# Editing a nanobody against a YARHG domain-containing protein

The target was a YARHG domain-containing protein from unclassified Deltaproteobacteria, or possibly one domain of it.

Target sequence: MHATWVSLLVWVLLIPEYWVPAVPGREDLGDFRVGKWASAGEFPTLAECEQFRATTIGITSAQGALDAAARFNSGMCLDKEEAQKYLSR

Starting nanobody, numbered sequentially rather than by an antibody scheme: QVQLQESGGGLVQAGSSLRLACAATGSTSGILLMGWYRQAPGKQRGMVAIILSSGETFYADSVKGRFTISRDNAKNTVYLQMNSLKPEDTATYYCHALSRNGGAPGSSLGDYWGQGTQVTVSS

Backbone model:
């Protein structure tokens, strides 16, 4: 039996859970980084992950949920192995 | 093919609480998110809250801190707990699901809607 590496891959949409100041204690500088990543879902293909991200950006941007839209807009679709590096932090 | 059935709407006084429920049936394995939208007469339908299959939640600014969305995965049911209701929350509330069309990988996503349940908040 051969396994197709594509059918075994899982793609994860990561979104920021919250941001923190890039320099601790210096919120006045306005530089922020992602403080924690969260999984927003798992997908069988990269294309489906990106479709979902685009759709959720549209939903949240149109409806006065700008913080949610920013989370999706800053999101990343990564394979599960790579995504785990961000989720384990 | 996702069917959505809302329940829990009603007429209440300002400051009261209500809990809406939305049961999903049919081809539910493809559901990627569920949520609640509302529409008052003469207004656009607007997002109230969504919950992703991952469990992540998102809220419209106008309801943060008062409304909570949750999910019972065993029942394929989402809930909207609405506390500290205001007359401005008066609307028809619709359950929504975003799901894969036909279940095939890479297929387009489809929107599914319930029939709506009325929430009326009197002052």
């Amino acid at each position: 039996m051969h396994a197709t590496w594509v059918s075994l891959l899982v793609w994860v949409l990561l979104i920021p859970e919250y941001w923190v100041p890039a320099v601790p204690g210096r919120e006045d500088l306005g530089d922020f980084r992602v403080g924690k990543w969260a999984s927003a879902g798992e997908f069988p293909t990269l294309a489906e992950c990106e479709q979902f991200r685009a759709t959720t950006i549209g939903i949240t941007s149109a409806q006065g949920a700008l913080d949610a839209a920013a989370r999706f807009n800053s999101g990343m679709c990564l394979d599960k192995e790579e995504a785990q590096k961000y989720l384990s932090r | 093919q996702v069917q959505l059935q809302e329940s829990g709407g009603g007429l209440v006084q300002a400051g009261s609480s209500l809990r809406l429920a939305c049961a999903a049936t049919g081809s539910t394995s493809g559901i990627l998110l569920m949520g609640w939208y509302r529409q008052a007469p003469g207004k656009q339908r607007g997002m109230v809250a969504i919950i992703l299959s991952s469990g992540e939640t998102f809220y419209a600014d106008s309801v943060k801190g008062r409304f909570t969305i949750s999910r019972d995965n065993a029942k394929n049911t989402v809930y909207l707990q609405m506390n500290s209701l205001k007359p401005e929350d008066t609307a028809t509330y619709y359950c929504h699901a975003l799901s894969r069309n036909g279940g095939a990988p890479g297929s387009s996503l489809g929107d599914y809607w319930g029939q709506g349940t009325q929430v009326t908040v009197s002052s």

Every structure and effect on binding described here is a computational prediction, presumably reasonable but never measured.

## Design 1: L109N

Leu109, in the binder's CDR3, lay against Gln51 and Phe52 on a target helix. Changing it to asparagine left a far weaker predicted binder, and the starting sequence remained the current lead. The variant could not be placed reliably on the target. A small polar amide was probably a poor substitute for a hydrocarbon side chain beside an aromatic ring.

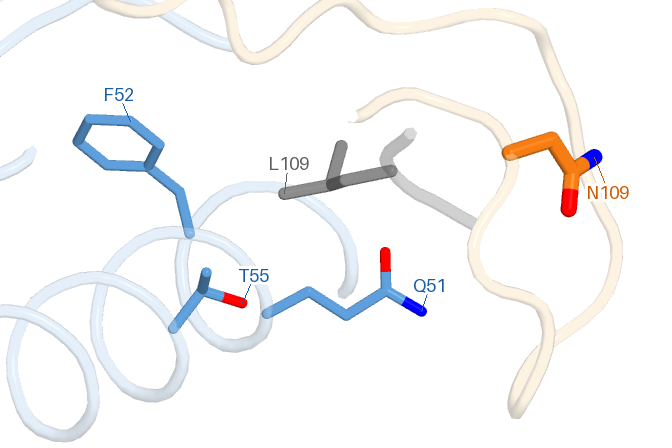
L109N overlaid on the earlier pose, with the old side chain gray, the new one orange, and target Gln51, Phe52 and Thr55 blue. Dashes in these pictures mark polar contacts in a single prediction; the description keeps to bonds found in a majority of the models.

## Design 2: F58L

Phe58, in CDR2, touched target Ile15, Ala68, Arg71 and Phe72. The F58L variant's predicted binding outperformed the starting nanobody's, making it the current lead.

Leu58 kept all those partners except Ile15. Elsewhere, binder Tyr37, Met47 and Ser54 gained packing against target Gln63, Ala65 and Ser39, respectively. Binder Leu32 lost target Phe43, and binder Lys64 lost its salt bridge to target Asp67. A smaller hydrophobic side chain may have let the surrounding surfaces settle together more comfortably.

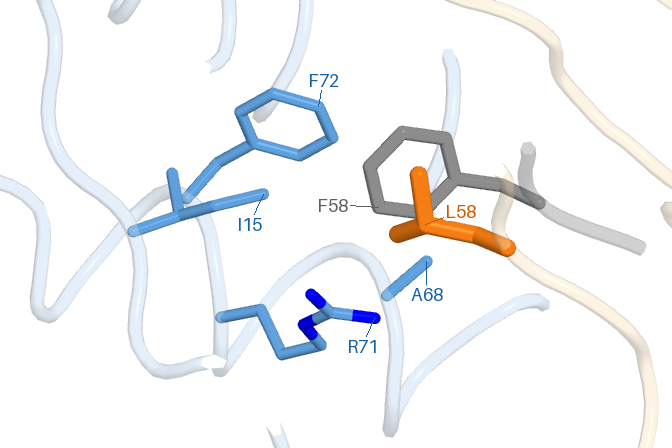
F58L beside target Ile15, Ala68, Arg71 and Phe72.

## Design 3: L109F

In the current lead, binder Leu109 rested on target Gln51 and Thr55. With L109F in place, the target was predicted to be engaged about as well as before, and the edit was not kept. The ring retained both partners and also reached target Glu48 and Phe52, so wider contact did not by itself bring an advantage.

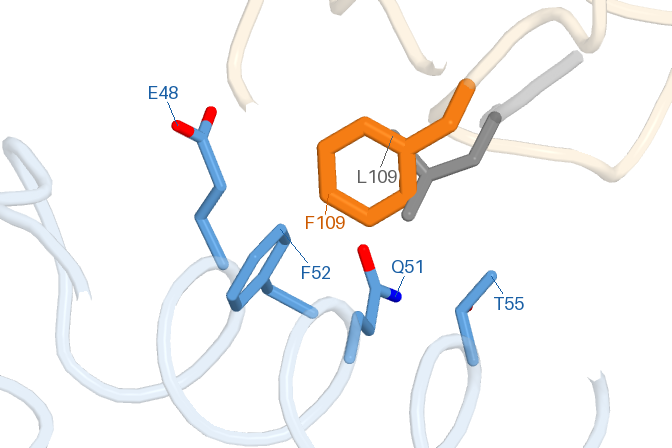
L109F with target Glu48, Gln51, Phe52 and Thr55.

## Design 4: S108G

Ser108, in CDR3, only grazed target Gln51. S108G left the binder much weaker in the prediction and was discarded. Gly108 had no consistent partner on the target, but losing so faint a contact hardly explains the result. Glycine frees the backbone and may have loosened this version of the loop.

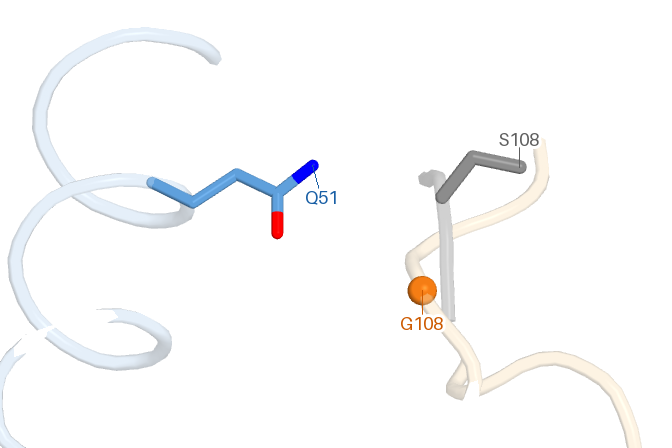
S108G near target Gln51.

## Design 5: E56I

Glu56, in CDR2, leaned on target Ala38 and formed a salt bridge with target Arg71. The E56I variant's modelled binding fell short of the current lead's, so glutamate stayed.

Ile56 kept only the Ala38 contact. Binder Leu109 picked up target Phe52, while binder Ser54 lost its packing against target Ser39. Isoleucine seems to have given up a charge pair without finding a new partner in return.

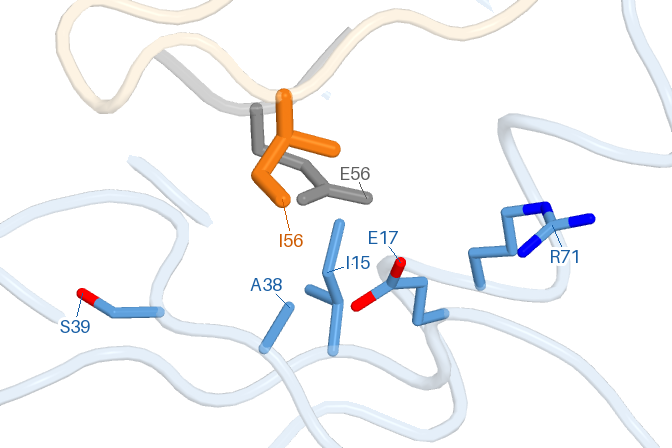
E56I among target Ile15, Glu17, Ala38, Ser39 and Arg71.

## Design 6: L32I and L109I

Leu32, in CDR1, touched target Phe52, and binder Leu109 touched target Gln51 and Thr55. With both changed to isoleucine, predicted engagement was far poorer than the current lead's, and neither edit was kept. No dependable pose emerged. Isoleucine branches closer to the backbone than leucine, which could have spoiled the fit at either site.

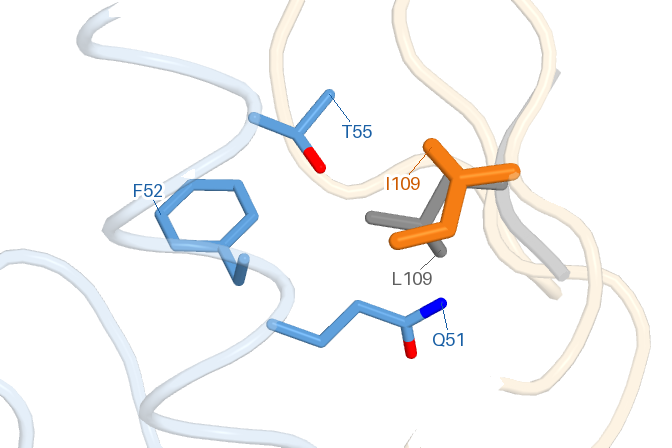
L109I overlaid on the earlier pose, beside target Gln51, Phe52 and Thr55.

## Design 7: L109F and D111E

Both edits fell in CDR3, where Leu109 met target Gln51 and Thr55 and Asp111 met target Ile59. Together they yielded a stronger predicted binder, which became the current lead.

Phe109 again spanned target Glu48, Gln51, Phe52 and Thr55, and Glu111 stayed on Ile59. Binder Thr57 gained a backbone hydrogen bond to target Arg71. Since L109F alone had been neutral, D111E made the difference here, though it may have needed the phenylalanine. Perhaps glutamate's extra methylene let it rest on Ile59 with its charge farther from that nonpolar surface.

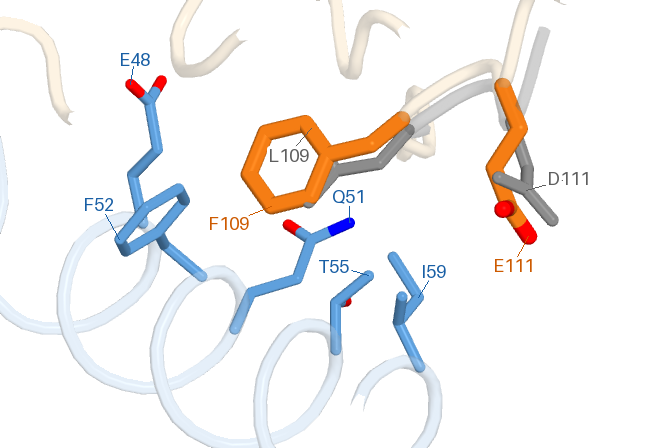
L109F and D111E along target Glu48, Gln51, Phe52, Thr55 and Ile59.

## Design 8: R100F

Arg100, in CDR3, lay against target Glu48 and formed a salt bridge with it. The R100F variant's computed binding fell far below the current lead's, and the edit was dropped. There was no trustworthy pose to inspect, but an uncharged ring presumably could not replace arginine's attraction to the carboxylate.

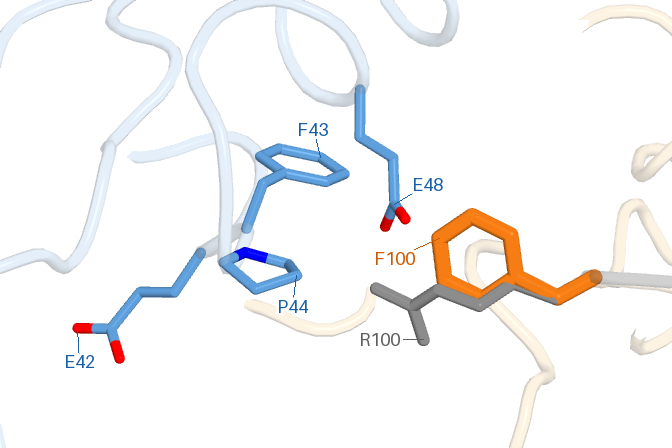
R100F overlaid on the earlier pose, near target Glu42, Phe43, Pro44 and Glu48.

## Design 9: E56L

Binder Glu56 still touched target Ala38 and paired with target Arg71. With E56L in place, the target was predicted to be engaged better, and this design became the current lead.

Leu56 gave up the salt bridge but reached target Ile15 as well as Ala38. Binder Met47, Ile50 and Leu52 gained contacts with target Ala68, Phe72 and Phe52, respectively. Binder Thr57 lost its hydrogen bond, and binder Asp61 no longer sat near the like-charged target Asp67. Leucine's shape probably suited this nonpolar patch on the target's strands better than isoleucine's, although the two were tried in different leads.

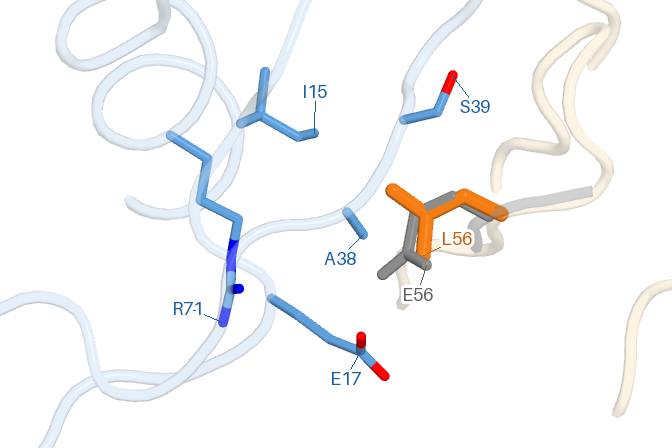
E56L among target Ile15, Glu17, Ala38, Ser39 and Arg71.

## Design 10: R100L

Binder Arg100 retained its salt bridge to target Glu48 in the current lead. R100L left a far weaker predicted binder and was rejected.

Leu100 touched Glu48 but could not complement its charge. Binder Leu52 and Pro105 lost target Phe52 and Pro44, respectively, while binder Leu32 gained target Phe43. As with phenylalanine, hydrophobic bulk seemed a poor match for this acidic site.

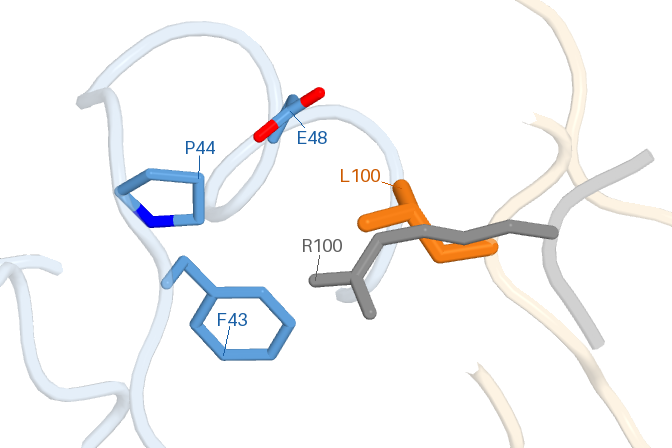
R100L beside target Phe43, Pro44 and Glu48.

## Design 11: F109T

Binder Phe109 covered target Glu48, Gln51, Phe52 and Thr55. The F109T variant underperformed the current lead in predicted binding, so phenylalanine stayed. Thr109 merely brushed Gln51. Like asparagine, threonine was probably too short and polar to cover this face of the helix.

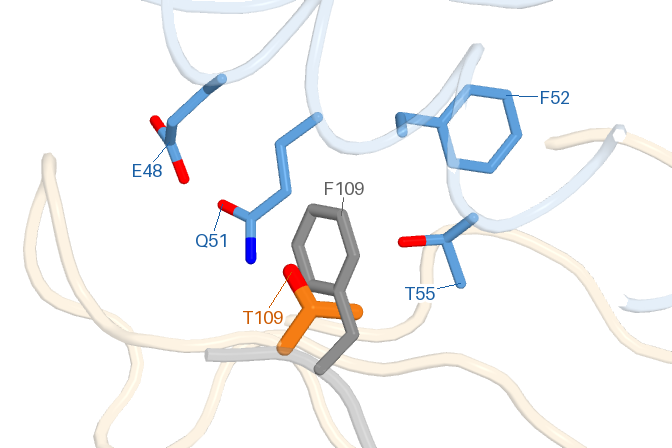
F109T facing target Glu48, Gln51, Phe52 and Thr55.

## Design 12: L52F and P105V

Leu52, in CDR2, sat among target Ala40, Phe52 and Phe72, while Pro105, in CDR3, rested on target Pro44. With L52F and P105V in place, modelled engagement was much worse than the current lead's, and both were discarded.

The binder's new Phe52 kept leucine's partners, but Val105 made no lasting contact. Binder Met47, Ile50 and Ser54 lost packing, while binder Leu56 and Leu58 gained some. Crowding by the ring, loss of proline's rigidity, or both could have been responsible.

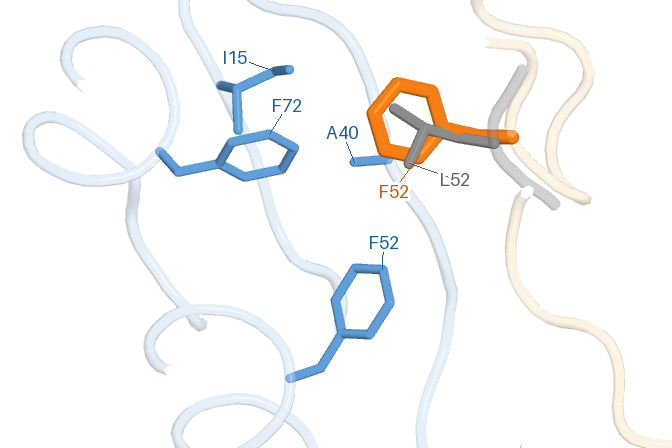
Binder edit L52F among target Ile15, Ala40, Phe52 and Phe72.

## Design 13: L56M and R100G

Binder Leu56 touched target Ile15 and Ala38, and binder Arg100 paired with target Glu48. L56M and R100G together left the binder weaker in the prediction, and the current lead stood.

Met56 added target Glu17 to leucine's contacts. Gly100 scarcely reached Glu48, although binder Gly103 made a backbone hydrogen bond to it. Binder Leu52, Pro105 and Glu111 lost packing, while binder Leu32 gained some. The missing salt bridge was a plausible cause, but neither edit was tested alone.

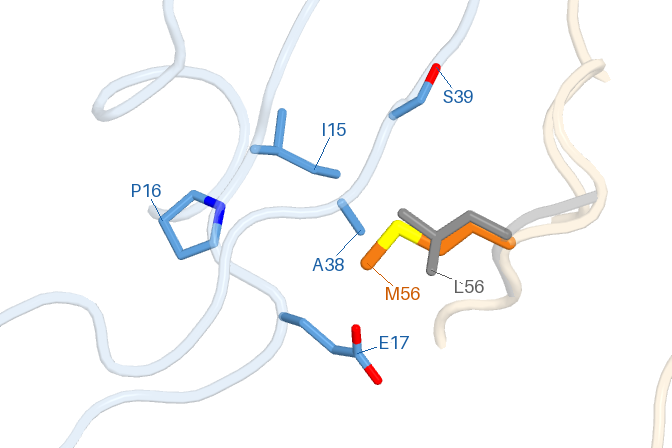
L56M near target Ile15, Pro16, Glu17, Ala38 and Ser39.

## Design 14: L52F and L98W

Binder Leu52 contacted target Ala40, Phe52 and Phe72, and Leu98, in CDR3, lay against target Phe52, Thr55 and Ile59. The double variant's predicted binding trailed the current lead's by a wide margin, so both leucines stayed. Its placement on the target was too uncertain to interpret. Larger rings may have overfilled the space around the target's Phe52, though their separate shares were unclear.

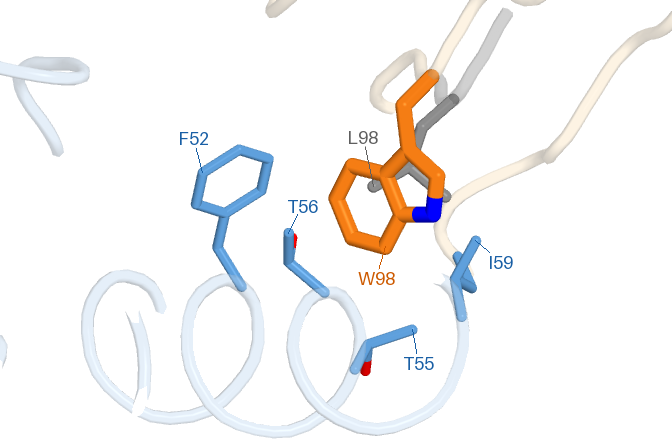
L98W with target Phe52, Thr55, Thr56 and Ile59.

## Design 15: L58F

Binder Leu58 now touched target Arg71 and Phe72, and this edit restored the original phenylalanine. With L58F in place, the target was predicted to be engaged less well than by the current lead, so leucine stayed.

Phe58 met target Ile15, Ala68 and Phe72, and binder Leu56 gained target Ala40. However, binder Tyr37, Met47 and Ile50 lost target Gln63, Ala68 and Phe72, respectively. The ring appeared to make its contacts at its neighbours' expense.

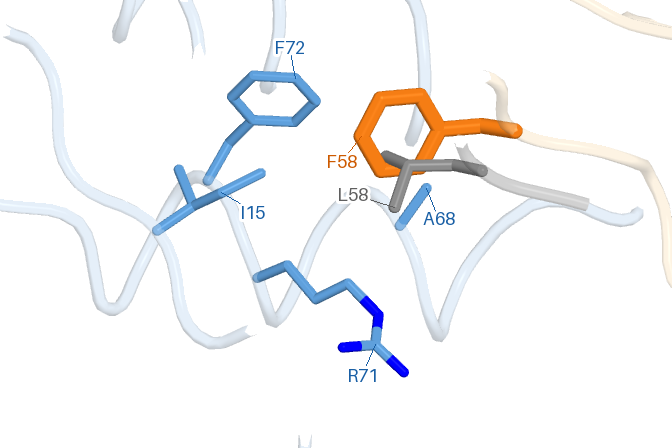
L58F beside target Ile15, Ala68, Arg71 and Phe72.

## Design 16: L52F

Binder Leu52, nestled among target Ala40, Phe52 and Phe72, was next changed on its own. L52F left a much weaker predicted binder and was not kept.

The ring had the same partners, and binder Leu32 and Leu56 gained packing, but binder Met47 and Ile50 lost target Ala68 and Phe72. The extra bulk probably propped the surfaces apart. This edit alone could account for designs 12 and 14, leaving the effects of P105V and L98W unknown.

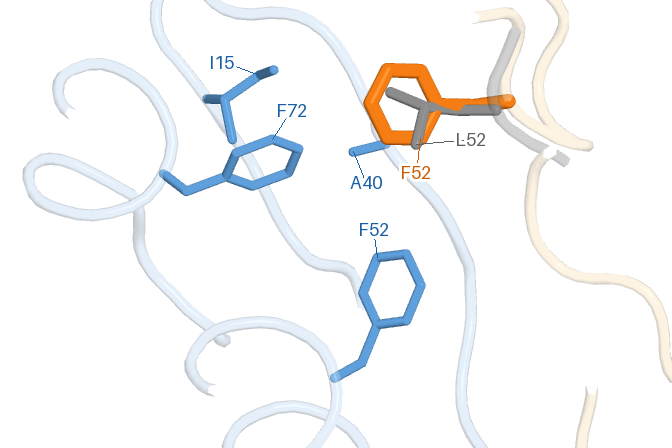
Binder edit L52F with target Ile15, Ala40, Phe52 and Phe72.

## Design 17: L32K and L58I

Binder Leu32 touched target Phe52, and binder Leu58 touched target Arg71 and Phe72. The variant carrying L32K and L58I roughly paralleled the current lead in predicted binding and did not replace it.

Lys32 lay against target Phe43 and Phe52 and hydrogen-bonded to the backbone of target Glu42. Ile58 kept leucine's partners, while binder Phe109 lost target Thr55. Lysine's hydrocarbon stem may have stood in for leucine, though the edits could also have offset each other.

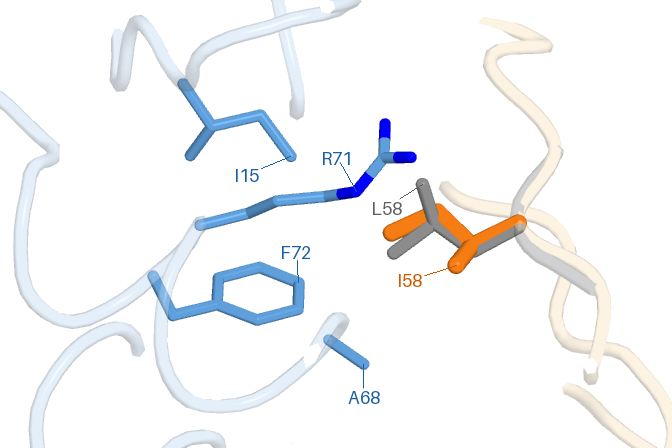
L58I beside target Ile15, Ala68, Arg71 and Phe72.

## Design 18: S54T and S108G

Ser54, in CDR2, touched target Ser39 and Ala40 and hydrogen-bonded to the Ser39 backbone, while binder Ser108 skimmed target Gln51. With S54T and S108G in place, expected engagement was about equal to the current lead's, and neither edit was adopted.

Thr54 preserved serine's interactions and added target Gly41. Gly108 still skimmed Gln51, and binder Phe109 lost target Thr55. S108G had been very costly in design 4, so either threonine compensated or the edits adopted since then made glycine tolerable.

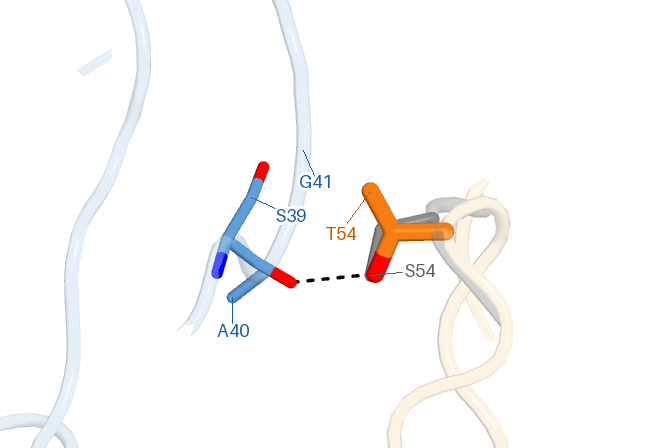
S54T alongside target Ser39, Ala40 and Gly41.

## The final design and what the target wants

Design 9 was the best overall. It carried E56L, F58L, L109F and D111E, had a confidently modelled interface, and was predicted to bind far better than the starting nanobody.

Final sequence: QVQLQESGGGLVQAGSSLRLACAATGSTSGILLMGWYRQAPGKQRGMVAIILSSGLTLYADSVKGRFTISRDNAKNTVYLQMNSLKPEDTATYYCHALSRNGGAPGSSFGEYWGQGTQVTVSS

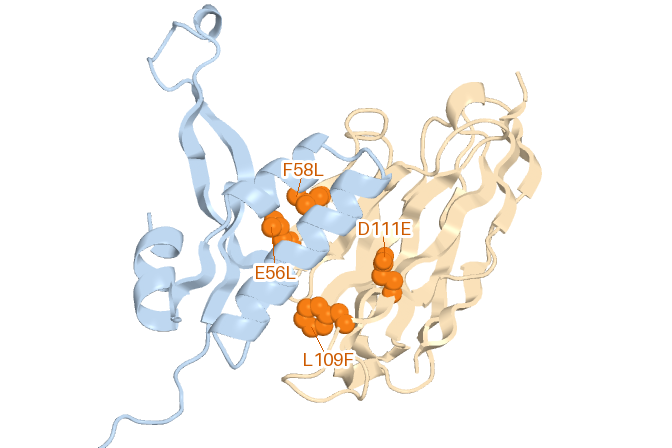
The final complex, with the target pale blue, the binder pale orange, and side chains that differ from the start as orange spheres.

In CDR2, the predictions favored medium-sized aliphatic side chains against the target's nonpolar surface of Ile15, Ala38, Ala40, Phe52 and Phe72. Leucine suited binder positions 52, 56 and 58, even at the price of a salt bridge at 56. Beside them, a small hydroxyl-bearing residue at 54 held the backbone of target Ser39, while framework Tyr37, Arg45 and Met47 extended the interface to target Gln63, Ala65 and Ala68.

In CDR3, they favored arginine at 100, opposite target Glu48, and a large hydrophobic residue at 109, either leucine or phenylalanine, on the same helix. Binder Leu98 covered target Phe52, Thr55 and Ile59, and glutamate was preferred to aspartate at 111 when Phe109 was present.

They disfavored phenylalanine at binder positions 52 and 58, isoleucine at 56, uncharged residues at 100 and small polar residues at 109, and glycine at 108 was risky. Overall, they rewarded side chains that let their neighbours pack as well, more than those that simply touched more of the target.